# Mutating a minibinder against a GPW/gp25 family protein

The target is a GPW/gp25 family protein from Oceanospirillales.

Target sequence: MSESIDIHTGQPLNREQRIVQNIQVILTTPLQSMVMRREVGSRLNELIDNPVNAAWLTDVYAEAAAAIARWEPDFIVDSFQPVSLTPGNVIINIIGKDAQTGQPLTLSEITLNK

Starting binder sequence: PPLFYYILAIVTVIIDFPGNPEIVREGKRMLREAVREIKENPEELAGISREQYEYLMRRVREVLQ

Modelled complex:
Amino acid sequence: MSESIDIHTGQPLNREQRIVQNIQVILTTPLQSMVMRREVGSRLNELIDNPVNAAWLTDVYAEAAAAIARWEPDFIVDSFQPVSLTPGNVIINIIGKDAQTGQPLTLSEITLNK
Amino acid sequence: PPLFYYILAIVTVIIDFPGNPEIVREGKRMLREAVREIKENPEELAGISREQYEYLMRRVREVLQ
């Protein structure tokens, strides 16, 4: 059996901490890789300077939910909440549950683009 | 299937920004278009259960009414 280890401290992780760390990795890596077209950058400039665009938010939420469902099946996504939508920095809460225990689990202040 | 998550994401955007009329209006437009796509091309939701489909359409109706 292998243990998951906190990548910063080297300490063992409990199950919830493991899920959080995995989702942070999934979202920071797949989200940057999920930029589908070169033109997405120009829409991001509009979103960063002005109220958030519905189409862009939809694409971000949809890709995040799909990536979590594929790569971290122990966490079931219910919804997202925006925390900060500033230039170059998108932070959200992810509301869901542990798929094995059914317990509610909210992932706070997850950064999508760093 | 990608369309399933896309529709739920639109619903989430509409709910999350109730005080932003531009986001809500555009979100509802996108949602109505996605629902029309399902009716014209139901194979785009192939692979979901009947329960998942009923859940999806219930969430859509809650937002669009």

All structures and binding effects described here are computed, and none has been measured.

## 1. F17M

F17 lies in the loop after the binder's first helix. The starting design, which is the first parent sequence, has no reliable placement on the target, so its contacts are unknown. True or false: F17M would impair recognition of the target?

Prediction: True, recognition is expected to suffer. The candidate trades an aromatic ring for a flexible chain and also lacks a dependable pose, so no contact explains the decline.

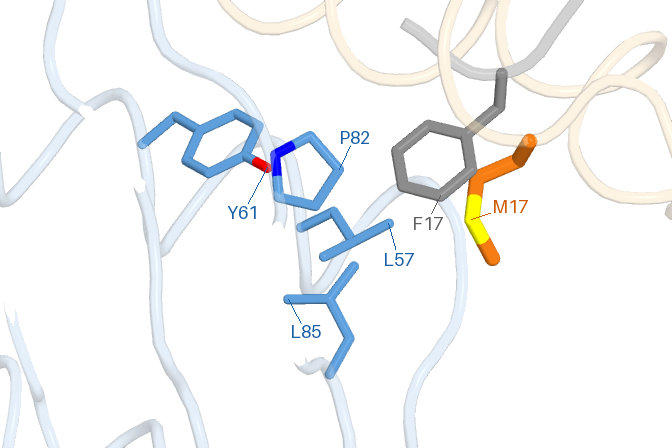
F17M, with the old side chain in gray, the new one in orange, and target residues L57, Y61, P82 and L85 in blue. The close-ups each come from a single predicted structure, whose polar contacts are dashed; the description keeps to bonds found in a majority of the models.

## 2. A9N

Binder residue A9 sits in helix 1, with no assignable partners. Is binding preserved, improved or reduced following A9N?

Prediction: Reduced, in the model, and the placement stays uncertain. Asparagine is less suited to helices than alanine, which may contribute.

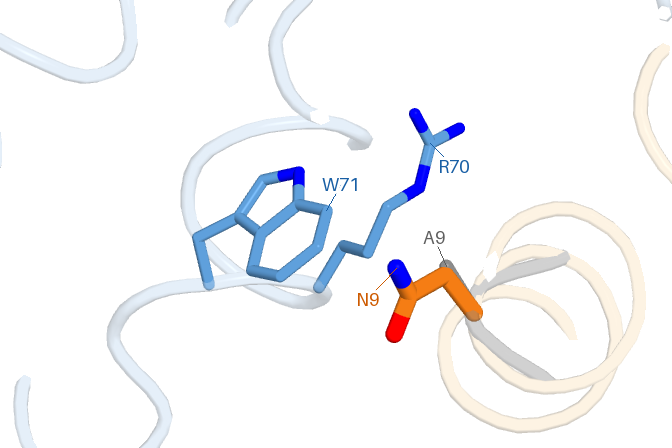
A9N, with the old binder laid onto the new pose, beside target residues R70 and W71.

## 3. F17L

F17L puts a branched aliphatic side chain in the binder's loop, where the phenylalanine's contacts remain unknown. Hypothetically, would it make binding worse or better?

Prediction: Worse, as computed. No trustworthy pose emerges, but the results for leucine and methionine suggest that hydrophobicity alone does not replace phenylalanine.

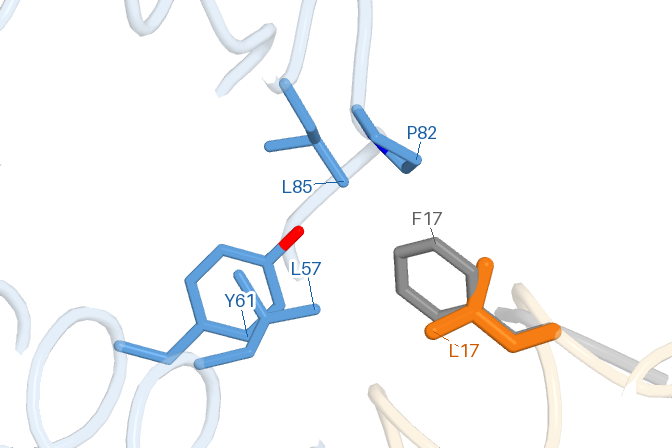
F17L, shown with target residues L57, Y61, P82 and L85.

## 4. A9I

A9I adds hydrophobic bulk to the binder's first helix, at an alanine with no established contacts. Does this variant enhance binding?

Prediction: No, it reduces predicted binding. The docking is still unresolved, so it is unclear what the larger side chain disturbs.

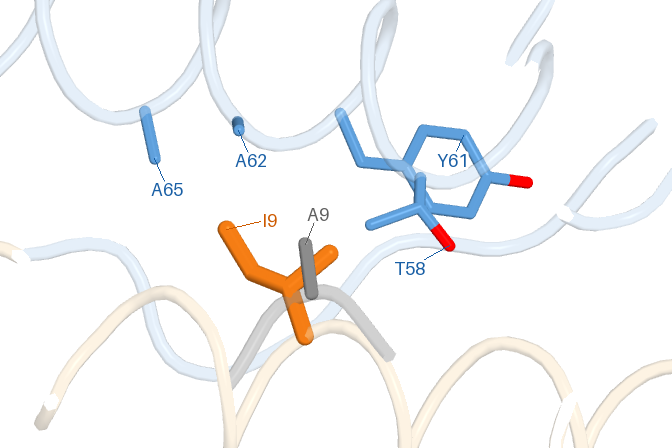
A9I, shown with target residues T58, Y61, A62 and A65.

## 5. I23L

I23 belongs to the binder's second helix and has no known target partner. True or false: I23L would impair recognition?

Prediction: True, modelled recognition is impaired. Leucine keeps the size and moves the branch point, but without a credible complex the cost is unexplained.

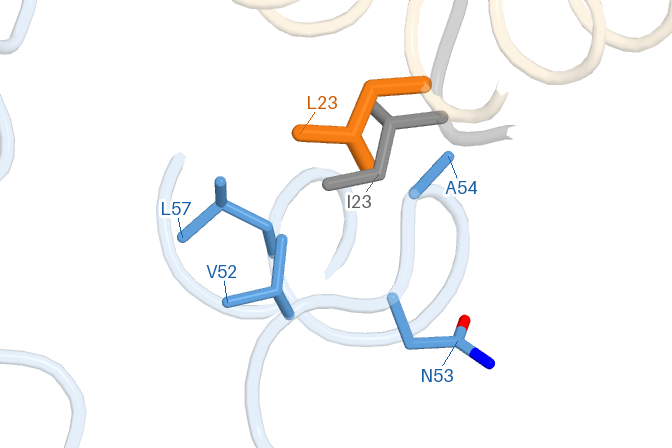
I23L, shown with target residues V52, N53, A54 and L57.

## 6. A9H

A9H places a polar ring in binder helix 1, where the alanine's contacts are undetermined. Is binding preserved, improved or reduced?

Prediction: Reduced, according to the model, again without a settled pose. Asparagine, isoleucine and histidine differ in chemistry but are all larger than alanine, so this position may need a small residue.

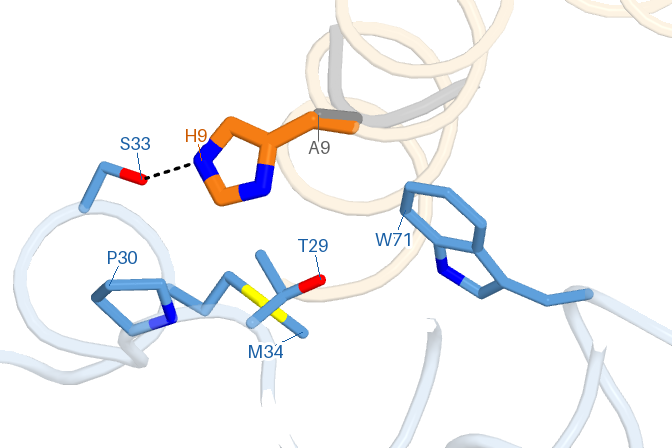
A9H, with the old binder overlaid on the new pose, beside target residues T29, P30, S33, M34 and W71.

## 7. F17Y

F17Y adds a hydroxyl to the binder's loop phenylalanine, whose partners cannot be assigned. Would this make the binder worse or better?

Prediction: Worse; binding is expected to weaken. The pose remains doubtful and offers no explanation, though keeping an aromatic ring is apparently not enough.

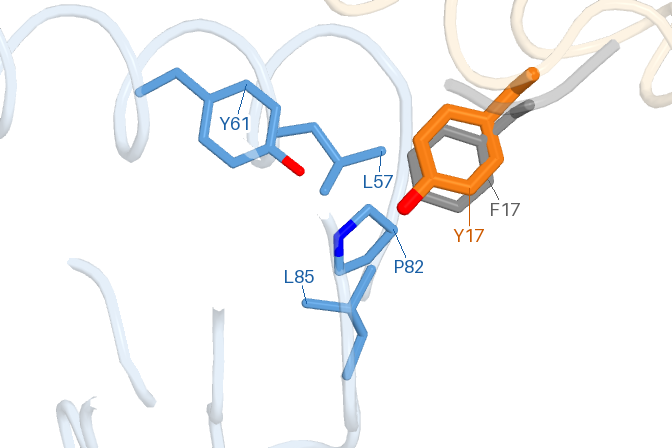
F17Y, shown with target residues L57, Y61, P82 and L85.

## 8. E26K

E26K reverses a charge in binder helix 2, at a glutamate with no defined contacts. Does this variant enhance binding?

Prediction: No, computed binding falls. With neither design reliably docked, no particular charge pair can be blamed. The starting design is still the parent sequence.

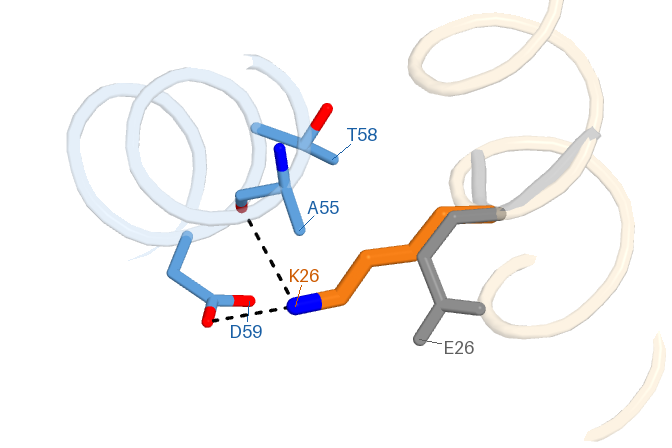
E26K, with the old binder laid onto the new pose, beside target residues A55, T58 and D59.

## 9. T12M

T12 is a small polar residue in binder helix 1, with no established partners. True or false: T12M would impair recognition?

Prediction: False; recognition is predicted to improve. The binder now takes a well-defined position, with M12 resting against target residues Y61, S79 and F80. Methionine's long, flexible side chain probably fits where the target's helix meets its strand, and it also suits a helix better than threonine does. T12M joins the parent sequence.

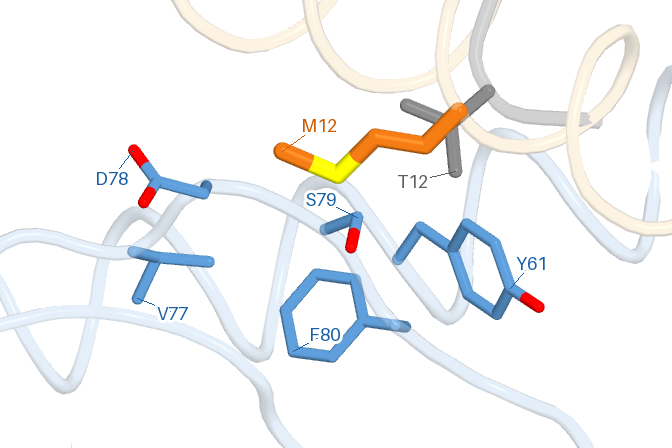
T12M, shown with target residues Y61, V77, D78, S79 and F80.

## 10. F17Y

In the new parent sequence, loop residue F17 lies against the target's L57, P82 and L85. Is binding preserved, improved or reduced following F17Y?

Prediction: Reduced, in the model. Y17 keeps target residues L57 and L85 but loses P82. A hydroxyl is probably hard to accommodate on this nonpolar patch, and the parent sequence retains F17.

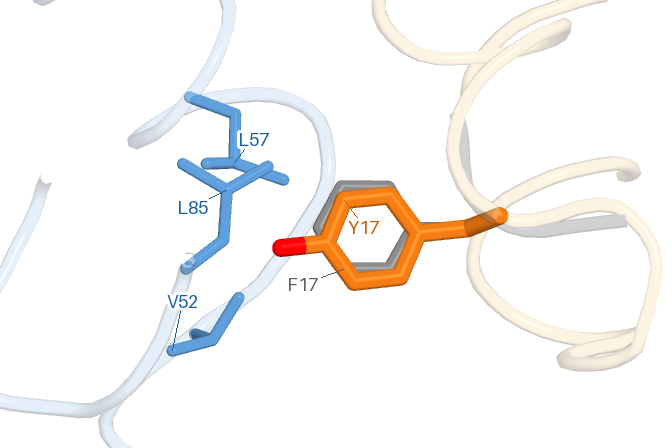
F17Y, with the old binder overlaid on the new pose, beside target residues V52, L57 and L85.

## 11. Y55R

Y55, in binder helix 3, only grazes V77 and D78 on a target strand. Hypothetically, would Y55R make binding worse or better?

Prediction: Better, as computed. R55 forms a salt bridge with target D78, while binder D16 stops packing against target Y61. Replacing a marginal contact with a complementary charge seems to outweigh that loss. The parent sequence becomes T12M/Y55R.

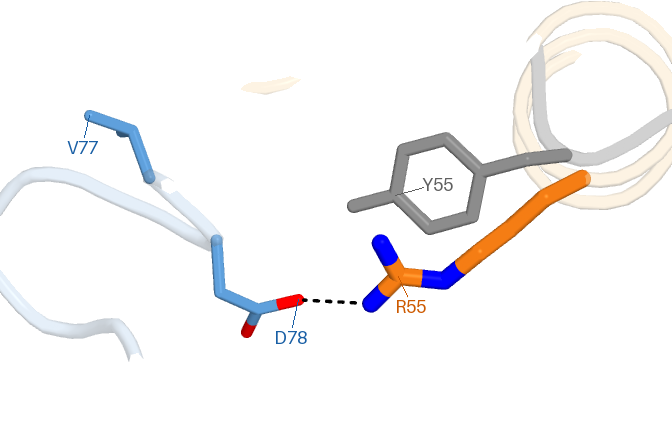
Y55R, shown with target residues V77 and D78.

## 12. I10V

I10, in binder helix 1, makes glancing contact with target T58, and I10V shortens it by one carbon. Does this variant enhance binding?

Prediction: No, it reduces predicted binding. V10 has no consistent contact with the target, and the salt bridge between binder R59 and target D78 disappears. The shorter side chain may let this version of the binder shift, though the link to helix 3 is uncertain. I10 stays.

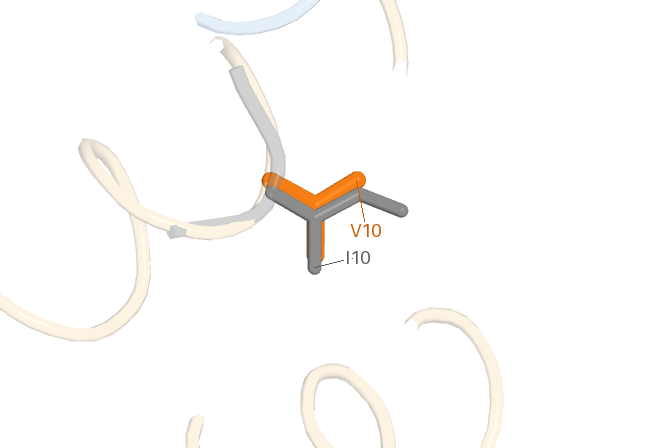
I10V, with the old binder laid onto the new pose and no target residue close enough to be drawn.

## 13. E26Q

E26, in binder helix 2, rests on target A54. True or false: E26Q, which removes its charge, would impair recognition?

Prediction: False; modelled recognition stays about level. Q26 still touches target A54, suggesting that this contact depends on the side chain's shape more than its negative charge. The mutation is not carried forward.

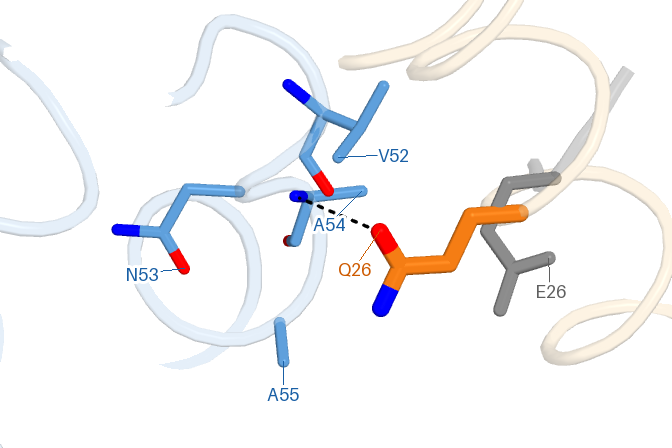
E26Q, shown with target residues V52, N53, A54 and A55.

## 14. F17Y

With T12M/Y55R in place, the binder's loop residue F17 still contacts target L57, P82 and L85. Is binding preserved, improved or reduced by F17Y in this background?

Prediction: Greatly reduced, in the model, and the candidate can no longer be placed reliably. Tyrosine has now fared worse in three backgrounds. Together with the methionine and leucine results, this suggests that the patch prefers a flat, wholly nonpolar ring. F17 is kept.

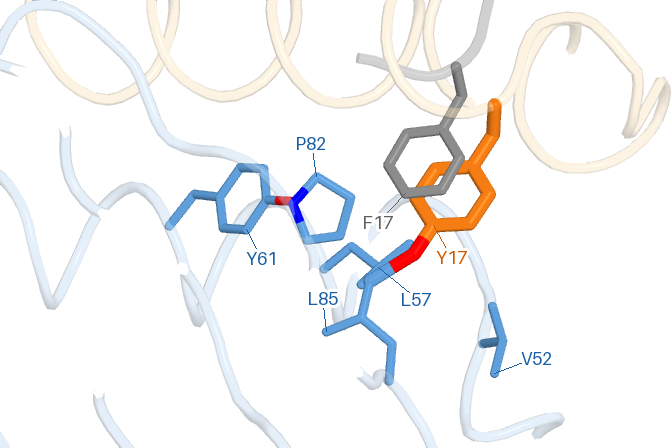
F17Y, shown with target residues V52, L57, Y61, P82 and L85.

## 15. Y6R

Y6, in binder helix 1, leans against T58 on the target's helix. Would Y6R make the binder worse or better?

Prediction: Much better; the expected gain in binding is large. R6 keeps the contact with target T58 and adds a salt bridge to neighboring D59, although binder R59 loses its bridge to target D78. Arginine's aliphatic stem probably takes over the ring's packing while its charged tip pairs with the acid. The parent sequence becomes Y6R/T12M/Y55R.

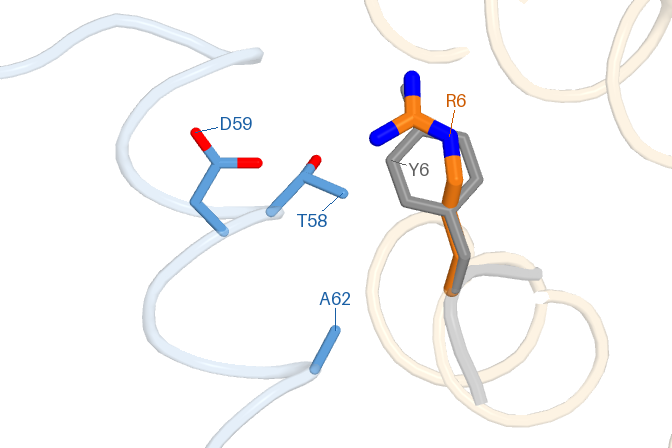
Y6R, shown with target residues T58, D59 and A62.

## 16. D16N

D16, at the end of binder helix 1, hydrogen-bonds to target Y61 and sits against target P82. Does the D16N variant enhance binding?

Prediction: Yes, it enhances predicted binding. N16 keeps both contacts and adds a hydrogen bond to the backbone of target F80. Its amide can donate a hydrogen bond, which a charged aspartate cannot, and this is a likely source of the gain. Binder R59 may also contribute, as it regains its salt bridge with target D78 and hydrogen-bonds to target S79. D16N joins the parent sequence.

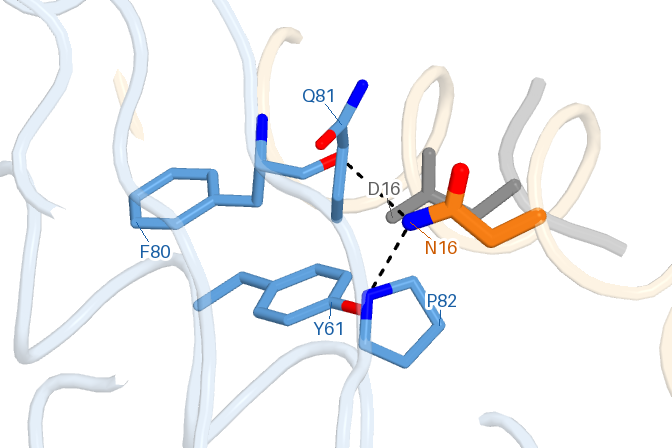
D16N, shown with target residues Y61, F80, Q81 and P82.

## 17. I10V

In the current parent sequence, I10 in helix 1 is packed against target T58. True or false: I10V would impair recognition?

Prediction: False; computed recognition is essentially unchanged. This time V10 holds its contact with target T58. The interactions added by binder R6 and N16 may steady the helix enough to tolerate a shortening that was costly before. With no gain, the parent sequence keeps I10.

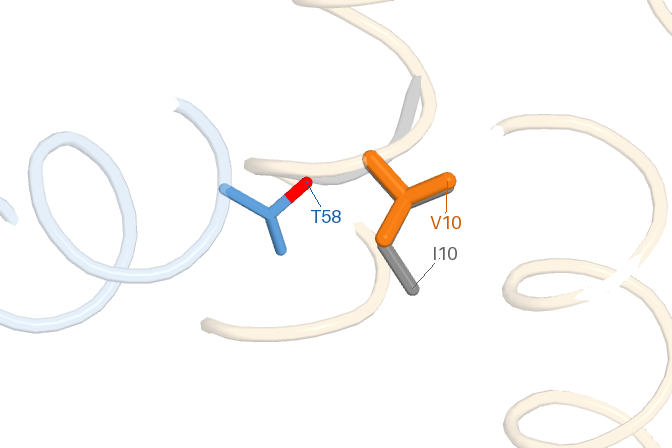
I10V, shown with target residue T58.

## The resulting design

The best design overall carries Y6R/T12M/D16N/Y55R. It is predicted to bind far better than the starting design, and its interface is modelled with confidence.

Final binder sequence: PPLFYRILAIVMVIINFPGNPEIVREGKRMLREAVREIKENPEELAGISREQYERLMRRVREVLQ

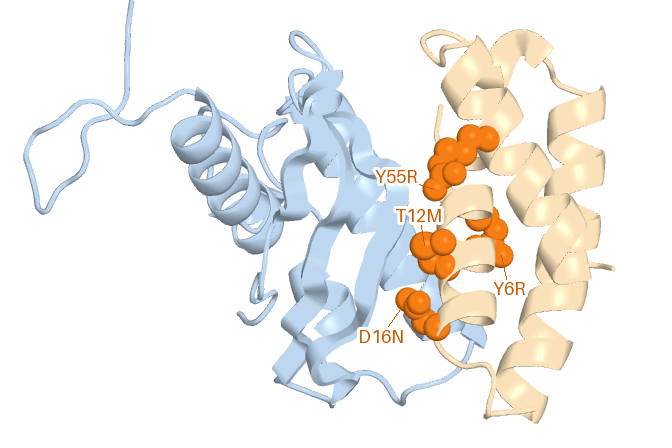
The whole final complex, with the target in pale blue, the binder in pale orange, and the side chains that differ from the start as orange spheres.

## What this target wants from a binder

The predictions favor a largely nonpolar face on binder helix 1. M12, whose arrival first gives a defined pose, reaches target Y61, S79 and F80. Binder A9 fits against target T58, Y61 and A62, and binder V13 against target A54, L57 and Y61. Binder Y5 covers target A65, A66 and A69, while I10 meets target T58. Beyond this helix, the loop's F17 covers target L57, P82 and L85, and E26 and M30 in helix 2 rest near target A54. The roles of binder Y5, V13 and M30 come from the modelled structure alone.

Around this core, the predictions favor matched polar partners: arginine at binder position 6 for target D59, arginine at position 55 for target D78, and asparagine at position 16 for target Y61 and the F80 backbone. Binder R59 also engages target D78 and S79, although its salt bridge comes and goes.

They disfavor enlarging binder A9 and replacing F17 with methionine, leucine or tyrosine, along with I23L and E26K. Of these, only F17Y is also tested on a reliably docked parent sequence, making it the clearest mutation to avoid. E26Q brings no predicted benefit, and I10V is harmful or neutral depending on the background, so isoleucine is the safer choice there.